Q: What chemical problem does a binder face on the cyanophycin synthase-like N-terminal domain-containing protein from Armatimonadota?

A: The site combines a strand edge, whose backbone offers hydrogen bonds, with helices where leucines lie among arginines. A binder has to cover greasy surface while accommodating the charges beside it. Every structure here, and every gain, loss or tie, is a computed estimate rather than a measurement.

Q: The target sequence is: MKITEIIFYSTNRAKLVVEIPETDAYTTSEAPRIPRILFKLFPHMATQRCYNDGGYSFRREAQATEIPHLLEHLILEIQDQVRRGVGTPFAGETHWNWTIDPRGRFYVTVDYDNELVALGAIRLAERVINALDSKEIAQVDMPREIGRLRELAKLSRRFIPTATRERWRGVQEAPEPAEPSEPEPAPYSANEAAQSAPTPKETHRVFADGLAHG

The starting minibinder, 92 residues long, is: MSTSALLELLSEMFSDVKYKSENGQIIIEPVTIDSGDGPENVFHIIYIDSDGNTTDVYVPEEDFEELLDEAEEDEEEEESEEERRRRRRRRR

Predicted structure:
Amino acid sequence: MKITEIIFYSTNRAKLVVEIPETDAYTTSEAPRIPRILFKLFPHMATQRCYNDGGYSFRREAQATEIPHLLEHLILEIQDQVRRGVGTPFAGETHWNWTIDPRGRFYVTVDYDNELVALGAIRLAERVINALDSKEIAQVDMPREIGRLRELAKLSRRFIPTATRERWRGVQEAPEPAEPSEPEPAPYSANEAAQSAPTPKETHRVFADGLAHG
Amino acid sequence: MSTSALLELLSEMFSDVKYKSENGQIIIEPVTIDSGDGPENVFHIIYIDSDGNTTDVYVPEEDFEELLDEAEEDEEEEESEEERRRRRRRRR
Repeated sequence: MKITEIIFYSTNRAKLVVEIPETDAYTTSEAPRIPRILFKLFPHMATQRCYNDGGYSFRREAQATEIPHLLEHLILEIQDQVRRGVGTPFAGETHWNWTIDPRGRFYVTVDYDNELVALGAIRLAERVINALDSKEIAQVDMPREIGRLRELAKLSRRFIPTATRERWRGVQEAPEPAEPSEPEPAPYSANEAAQSAPTPKETHRVFADGLAHG
Repeated sequence: MSTSALLELLSEMFSDVKYKSENGQIIIEPVTIDSGDGPENVFHIIYIDSDGNTTDVYVPEEDFEELLDEAEEDEEEEESEEERRRRRRRRR
């Protein structure tokens, strides 16, 4: 699984383009060790809010869901651990539409409150998810990695202008026309990227009309 | 965290991914400047806002070390307070 693009929006939200090769598992039902090991490393993820069709806890939902949906929840958990649970709850969403996009492309959106920490959390989560079904997971020192991101958070407060840090949290005096409700926040206004953006209402091929939420 | 460890973390974060931000762009790079007392290692922090305005800040490497020490003390206090609150809840 590879994150190919990361876009930070001024509405405290980031969008990820995630690619899974056809040779790899797309769902946790194909790779049941992934959620098992994940919850051993992050026991608090089992109690994260998850909006799903069955109304299940995330512990139960994680037994049969898309791998990028786990990535979504893990990014939120890492950011929460960096801030020690202080602040507004983070939310996220996972979408795909393989009638428009190449098979195995997913779009993940996550809340953030510090762009540098979020970027670090995203890249750490990518490494962790890829290591979960391998012996390499034993080499990941999570307390050290969380500590590194906490140091980055502290340094960012010293060197990033206050106006920028407020923008990260969505605190602005006059929000520009907040059309974040635009049905697709295109990765860019770049012509090629906008053409591959998923439509939020189309899930044609994985779990019959399933929409994974964090 | 040392200056070189910070640079490794930043390099890992940006490597092999297309990164964009509507908030602006933040660039952090180590540089050596001649301050008149000889060469000095500093961080050069460049912030480019959404309008294209640039703000440059030079931060001496030594300030990072002091900031890290102070930040560790604050973190220990916060953890101790949280532990005390958890102990009180358990006794109830």

Each variant edits the parent, meaning the best binder so far. If M13->E were made, would you expect a stronger or weaker binder?

A: Weaker, by prediction. Binder M13, in the first helix, rests against target L116, L119, G120 and L152. Glutamate trades that cover for a salt bridge to target R123, and the binder shifts, losing other contacts with R123 and R148. One new ion pair apparently cannot repay those losses.

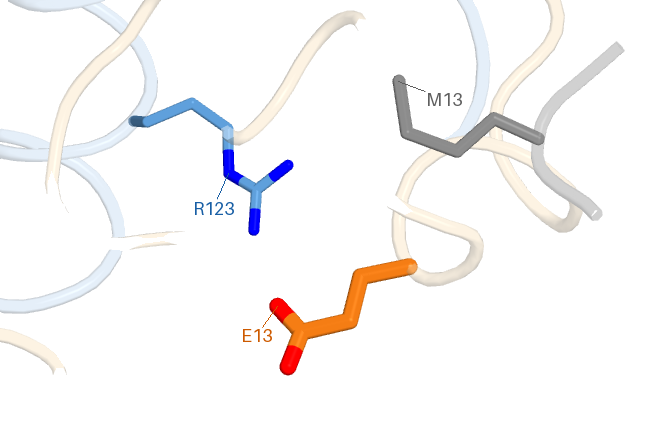
M13->E near target R123, with the old side chain gray, the new one orange and target residues blue. In every panel, a dashed line is a polar contact in that particular model; only those that persist from model to model count as bonds in the text.

Q: Can you tell me whether L9->F is predicted to make a weaker binder?

A: Yes, a weaker one. Binder L9, in the same helix, touches target R148 and L152. Phenylalanine reaches R148 and L149 instead, and the salt bridge from binder E12 to R148 breaks. The bulkier ring may push the helix out of position.

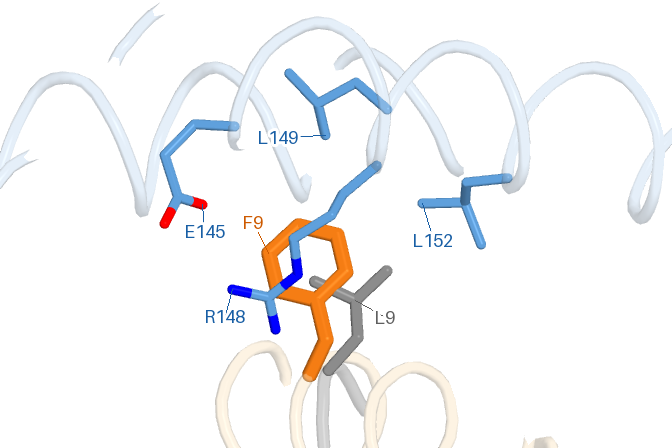
L9->F with target E145, R148, L149 and L152.

Q: State how S15->P alters the modelled interaction.

A: It is diminished. The backbone hydrogen bond to target R123 survives, but binder D16 loses its salt bridge to target K2, and binder V17 leaves target I3 and T4. Proline restricts the backbone near the helix's end, which plausibly misdirects the residues that follow.

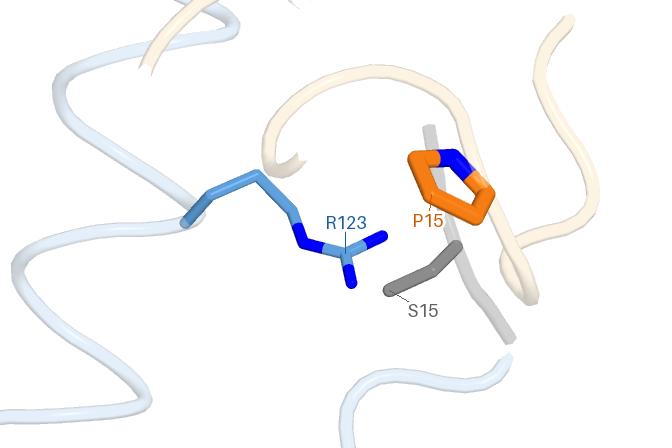
S15->P beside target R123.

Q: Does E22->K improve the fit at the interface?

A: No, predicted binding worsens greatly, and no reliable placement emerges. Binder E22, in the loop after the first strand, hydrogen-bonds to the backbone of target F8 and S10 and lies against Y9. Reversing its charge may unsettle this loop, though the contacts do not show how.

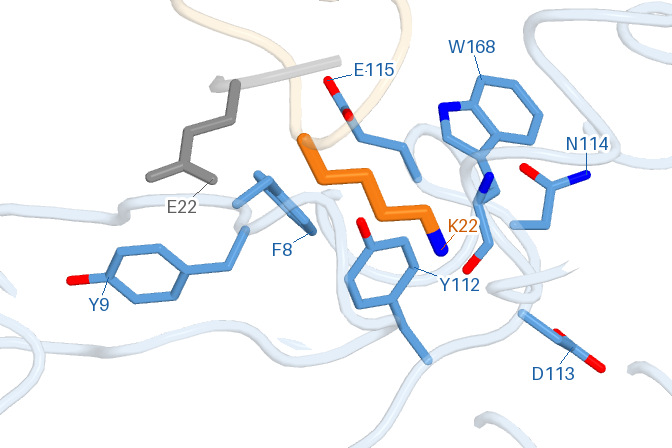
E22->K laid onto the parent's pose, near target F8, Y9, Y112 and E115.

Q: Does S21->V weaken or strengthen predicted binding?

A: It weakens it sharply, leaving the binder's position uncertain. Binder S21, on the first strand, hydrogen-bonds to target E115. Valine has no hydroxyl and would put a branched, greasy group beside a carboxylate, a likely reason for the loss.

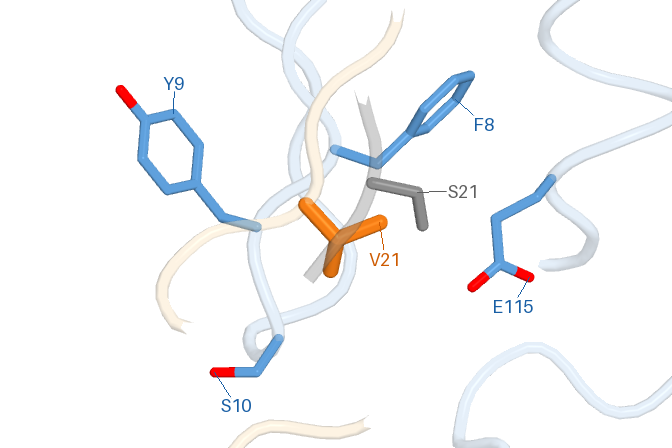
S21->V with target F8, Y9, S10 and E115.

Q: Categorise V17->T by its expected effect on affinity.

A: Affinity-reducing, in the prediction. Binder V17, in the loop before that strand, nestles against target I3 through I6 and R123. Threonine is similar in shape and adds hydrogen bonds to R123 and the I3 backbone. The binder moves, gaining a salt bridge to target R144, losing the one to K2 and bringing its own E12 near target E145. That repulsion, or the cost of burying a hydroxyl, may outweigh the new bonds.

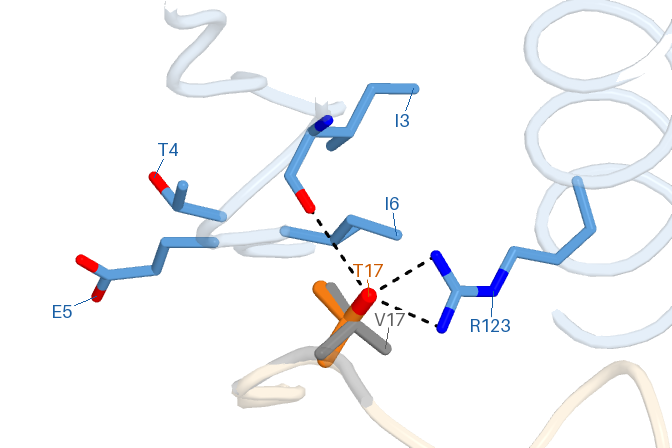
V17->T with target I3, T4, E5, I6 and R123.

Q: With M13->F, Y19->F and F64->V together, would you expect a stronger or weaker binder?

A: Much weaker, as modelled. Binder F13 contacts only target R123, abandoning the leucines. On the binder's first strand, F19 keeps target L119 but lacks the hydroxyl that bonded to E115. In a binder loop, V64 only grazes target L155, which phenylalanine covered. Each loss could matter, and none can be singled out.

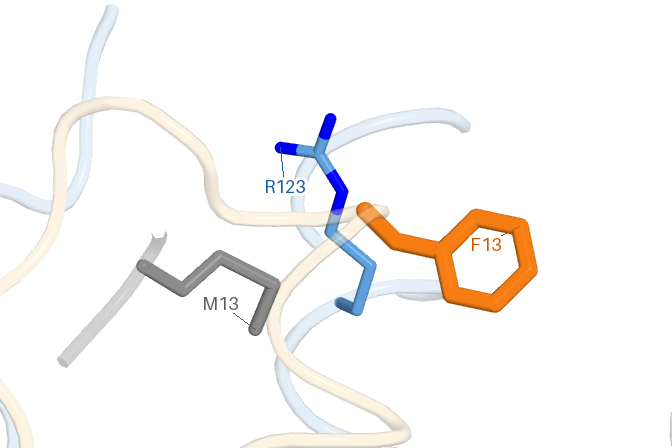
M13->F beside target R123, with the old binder laid onto the new pose.

Q: Would L9->F, I26->D and F64->Y together make a weaker binder?

A: Yes, far weaker by prediction, with no dependable bound arrangement. In the parent, L9 meets target R148 and L152, F64 meets L155, and I26, on the second strand, meets I160 and W168. Aspartate would bring charge to that last hydrophobic patch, but L9->F is already unfavorable alone, so the blame cannot be apportioned.

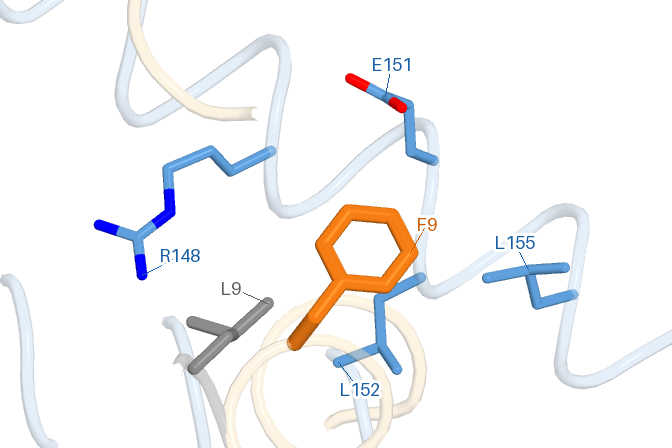
L9->F laid onto the parent's pose, near target R148, E151, L152 and L155.

Q: How do E12->V, K18->Q and G24->D jointly alter the computed interaction?

A: It is greatly diminished, and the binder cannot be placed with confidence. Valine removes binder E12's salt bridge to target R148. Binder K18 pairs its backbone with target T4 and I6, which glutamine could in principle also do. Binder G24 sits in a loop just brushing target E115, where aspartate might be repelled. Their separate effects are unknown.

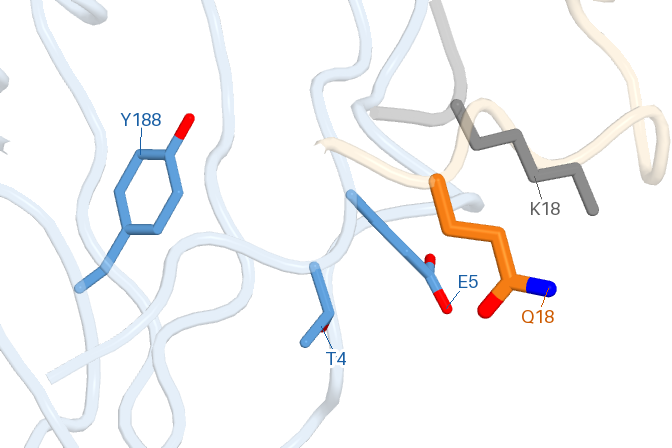
K18->Q near target T4, E5 and Y188.

Q: Does K18->N improve complementarity?

A: No, predicted binding is about unchanged, so the parent stays. Asparagine still hydrogen-bonds to the backbone of target T4 and I6 and touches E5. The binder's first helix gains contacts while its V17 loses some. Strand pairing seems to matter more here than lysine's charge.

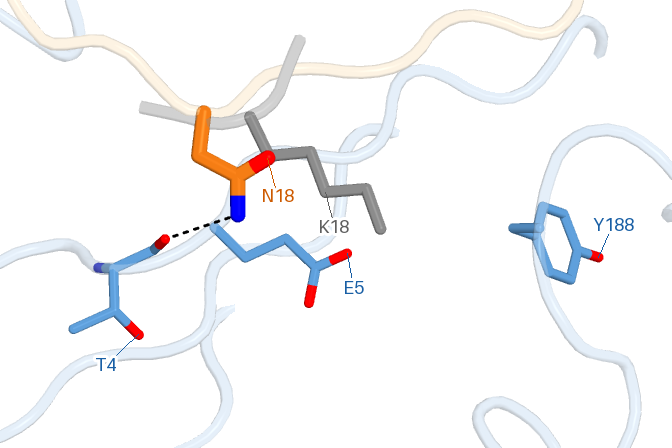
K18->N near target T4, E5 and Y188.

Q: Does Y47->F weaken or strengthen binding?

A: Neither; the prediction holds roughly steady, and the edit is not kept. Binder Y47, on the third strand, lies against target P161 and T164 and hydrogen-bonds to T164. Phenylalanine keeps both packing contacts without that bond, suggesting the hydroxyl is dispensable.

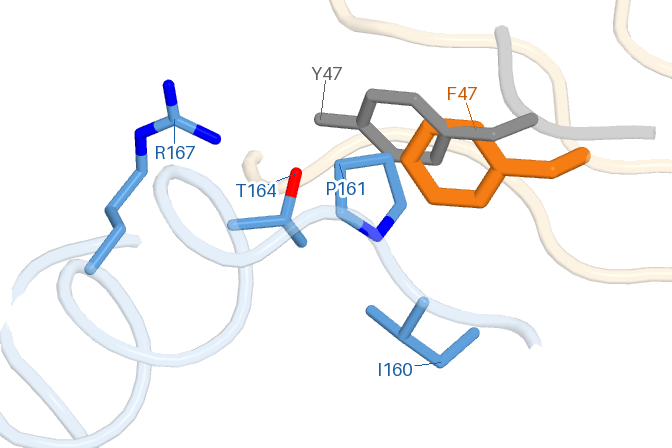
Y47->F with target I160, P161, T164 and R167.

Q: Categorise the combination L9->D, E75->Y and R87->Y by its expected effect on affinity.

A: Affinity-enhancing, as computed, and this variant becomes the parent. Binder residue 9 leaves target R148 and L152 and, as aspartate, forms a salt bridge with R123. Y75, in the second helix, touches target R157, whereas glutamate had no lasting contact. Residue 87, in the third helix, has none before or after. The binder resettles, its M13 leaning on R123 and its E12 releasing R148. Both new contacts are plausible contributors, but no edit is isolated.

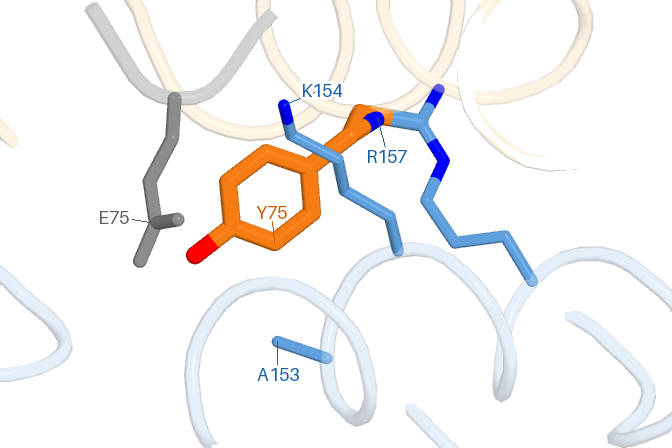
E75->Y near target A153, K154 and R157, with the old binder laid onto the new pose.

Q: If Y47->N were made in this parent, would you expect a stronger or weaker binder?

A: Far weaker, by prediction. Binder Y47 now spans target F159, I160, P161 and T164, while asparagine reaches only P161. A small polar group probably cannot replace the ring's broad surface.

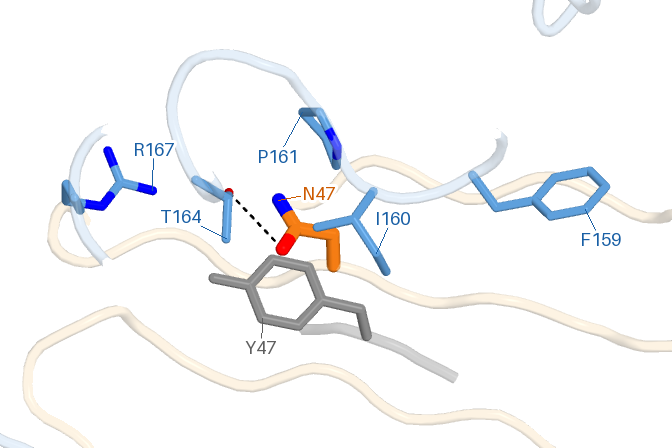
Y47->N with target F159, I160, P161 and T164.

Q: Can you tell me whether M13->Y makes a weaker binder?

A: Not weaker, just about equivalent in the prediction, and the parent stands. Binder M13 now touches target I6 and R123. Tyrosine covers L119, G120, R123 and L149, but binder I26 leaves target I160 and binder E72 loses its salt bridge to target K154. The gains and losses may cancel.

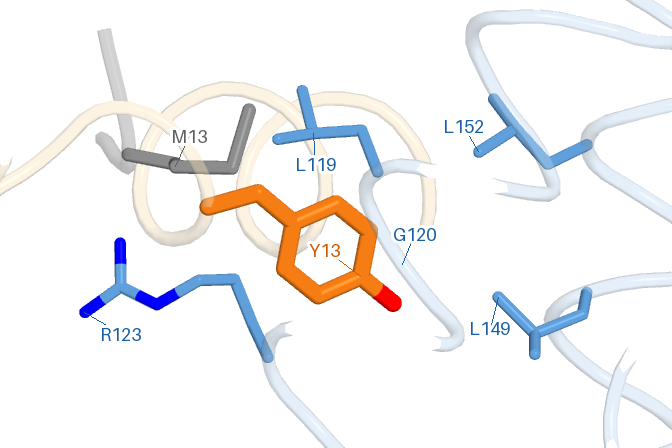
M13->Y near target L119, G120, R123 and L149, with the old binder laid onto the new pose.

Q: State how Y47->V alters the modelled interaction.

A: It is severely diminished. Like asparagine, valine keeps only target P161 of the tyrosine's partners, and binder F64 slips off target E151. Since phenylalanine is tolerated in the earlier parent, this position seems to need a ring's size and reach; greasiness alone falls short.

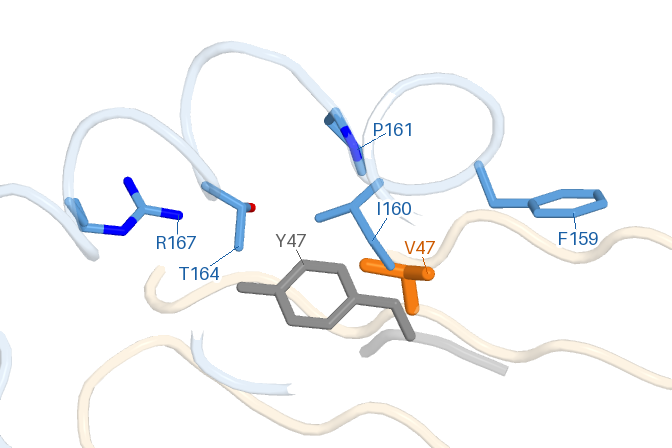
Y47->V with target F159, I160, P161 and T164.

Q: Does D16->E improve complementarity?

A: Yes, predicted binding improves, and the edit is carried forward. Binder D16, at the end of the first helix, makes only glancing contact with target K2 in this parent. Glutamate forms a salt bridge with target R123 as the binder adjusts. The extra methylene probably gives the same charge the reach it needs.

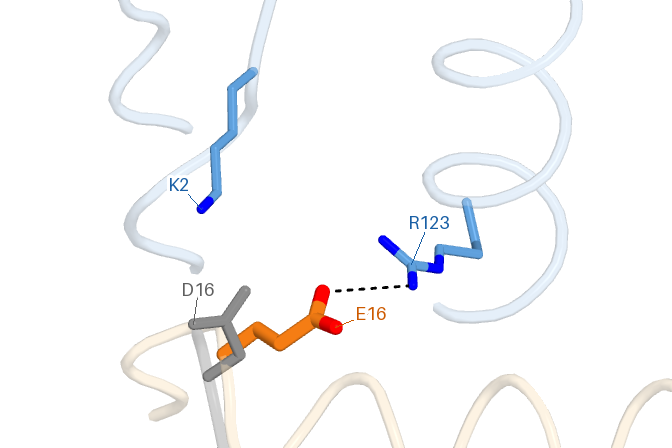
D16->E with target K2 and R123.

Q: Does V17->Y weaken or strengthen predicted binding?

A: It weakens it. Binder V17 touches target E5 and I6; tyrosine keeps I6, reaches I3 and hydrogen-bonds to E126. The binder shifts, so its L7 leaves target L152 and its A71 trades target K154 for R158. Together with the threonine result, this suggests that a compact nonpolar group suits the spot.

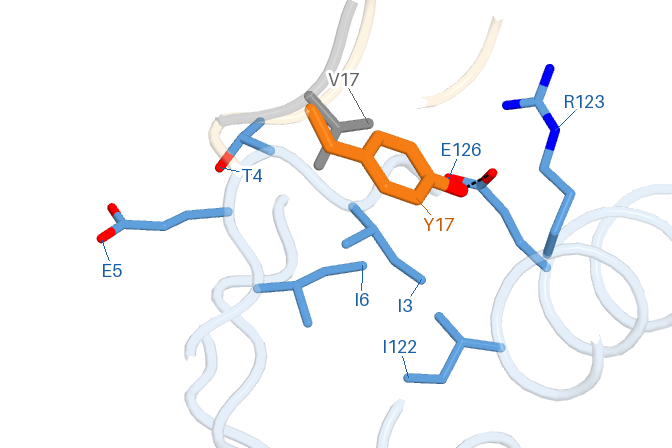
V17->Y with target I3, E5, I6, R123 and E126.

Q: Categorise the combination L10->Y, V17->Y and Y47->F by its expected effect on affinity.

A: Strongly affinity-reducing, as computed. In the first helix, binder residue 10 exchanges target L119 for L116, G120 and L152. Binder Y17 again bonds to target E126, and F47 keeps the tyrosine's packing. Elsewhere the binder loses contacts with target E115, E151 and L152. The new tyrosines may crowd the interface, but V17->Y already costs something alone, and the share due to L10->Y is unknown.

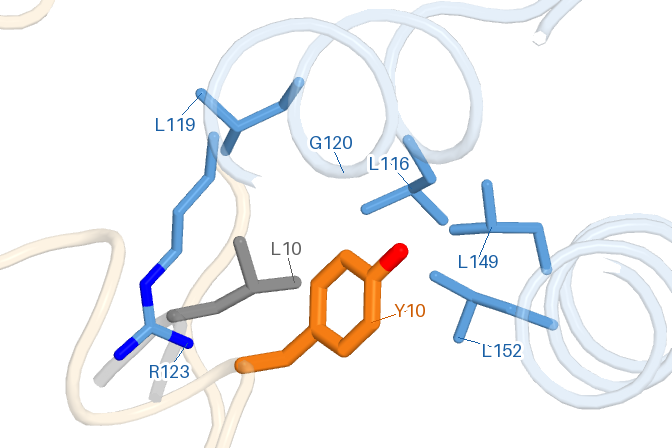
L10->Y with target L116, L119, G120 and L152.

Q: Which design comes out best overall?

A: The one carrying L9->D, D16->E, E75->Y and R87->Y. Its modelled interface is confident, and it is predicted to bind far better than the start.

Its sequence is: MSTSALLEDLSEMFSEVKYKSENGQIIIEPVTIDSGDGPENVFHIIYIDSDGNTTDVYVPEEDFEELLDEAEEDYEEEESEEERRRYRRRRR

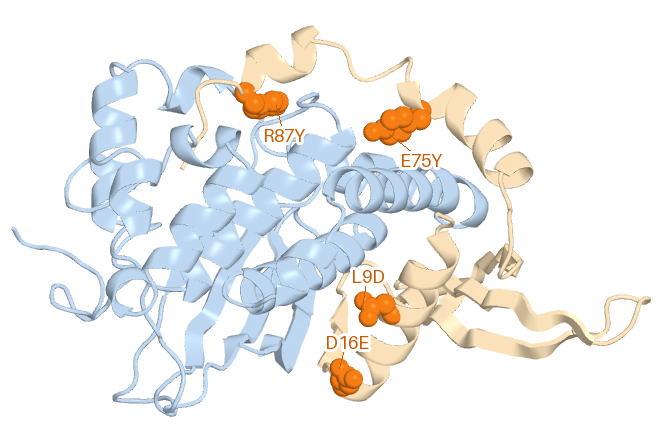
The final complex, with the target pale blue, the binder pale orange and side chains that differ from the start as orange spheres.

Q: What does this target want from a binder?

A: The predictions favor a strand whose backbone, at binder positions 18, 20 and 22, pairs with target T4, I6 and F8. The side chain at 18 has some freedom, but serine at 21 and glutamate at 22 are best retained. Binder Y19, S21 and N23 all offer hydrogen bonds to target E115.

Along the first helix, they favor acids at binder 9 and 16 facing target R123, with D9 also reaching R127; only E16 has a variant to itself. Binder L6, L7, L10 and F14 supply hydrophobic cover for target L119 and L152. Position 13 accepts methionine or tyrosine, 17 prefers valine, and 47 needs an aromatic ring against target F159 through P161. Binder E70 and E72 add salt bridges to target R158 and K154.

The predictions disfavor phenylalanine at binder 9, glutamate at 13, proline at 15, threonine or tyrosine at 17, valine at 21, lysine at 22 and small side chains at 47. A new hydrogen bond or salt bridge appears worthwhile only when the surrounding fit survives.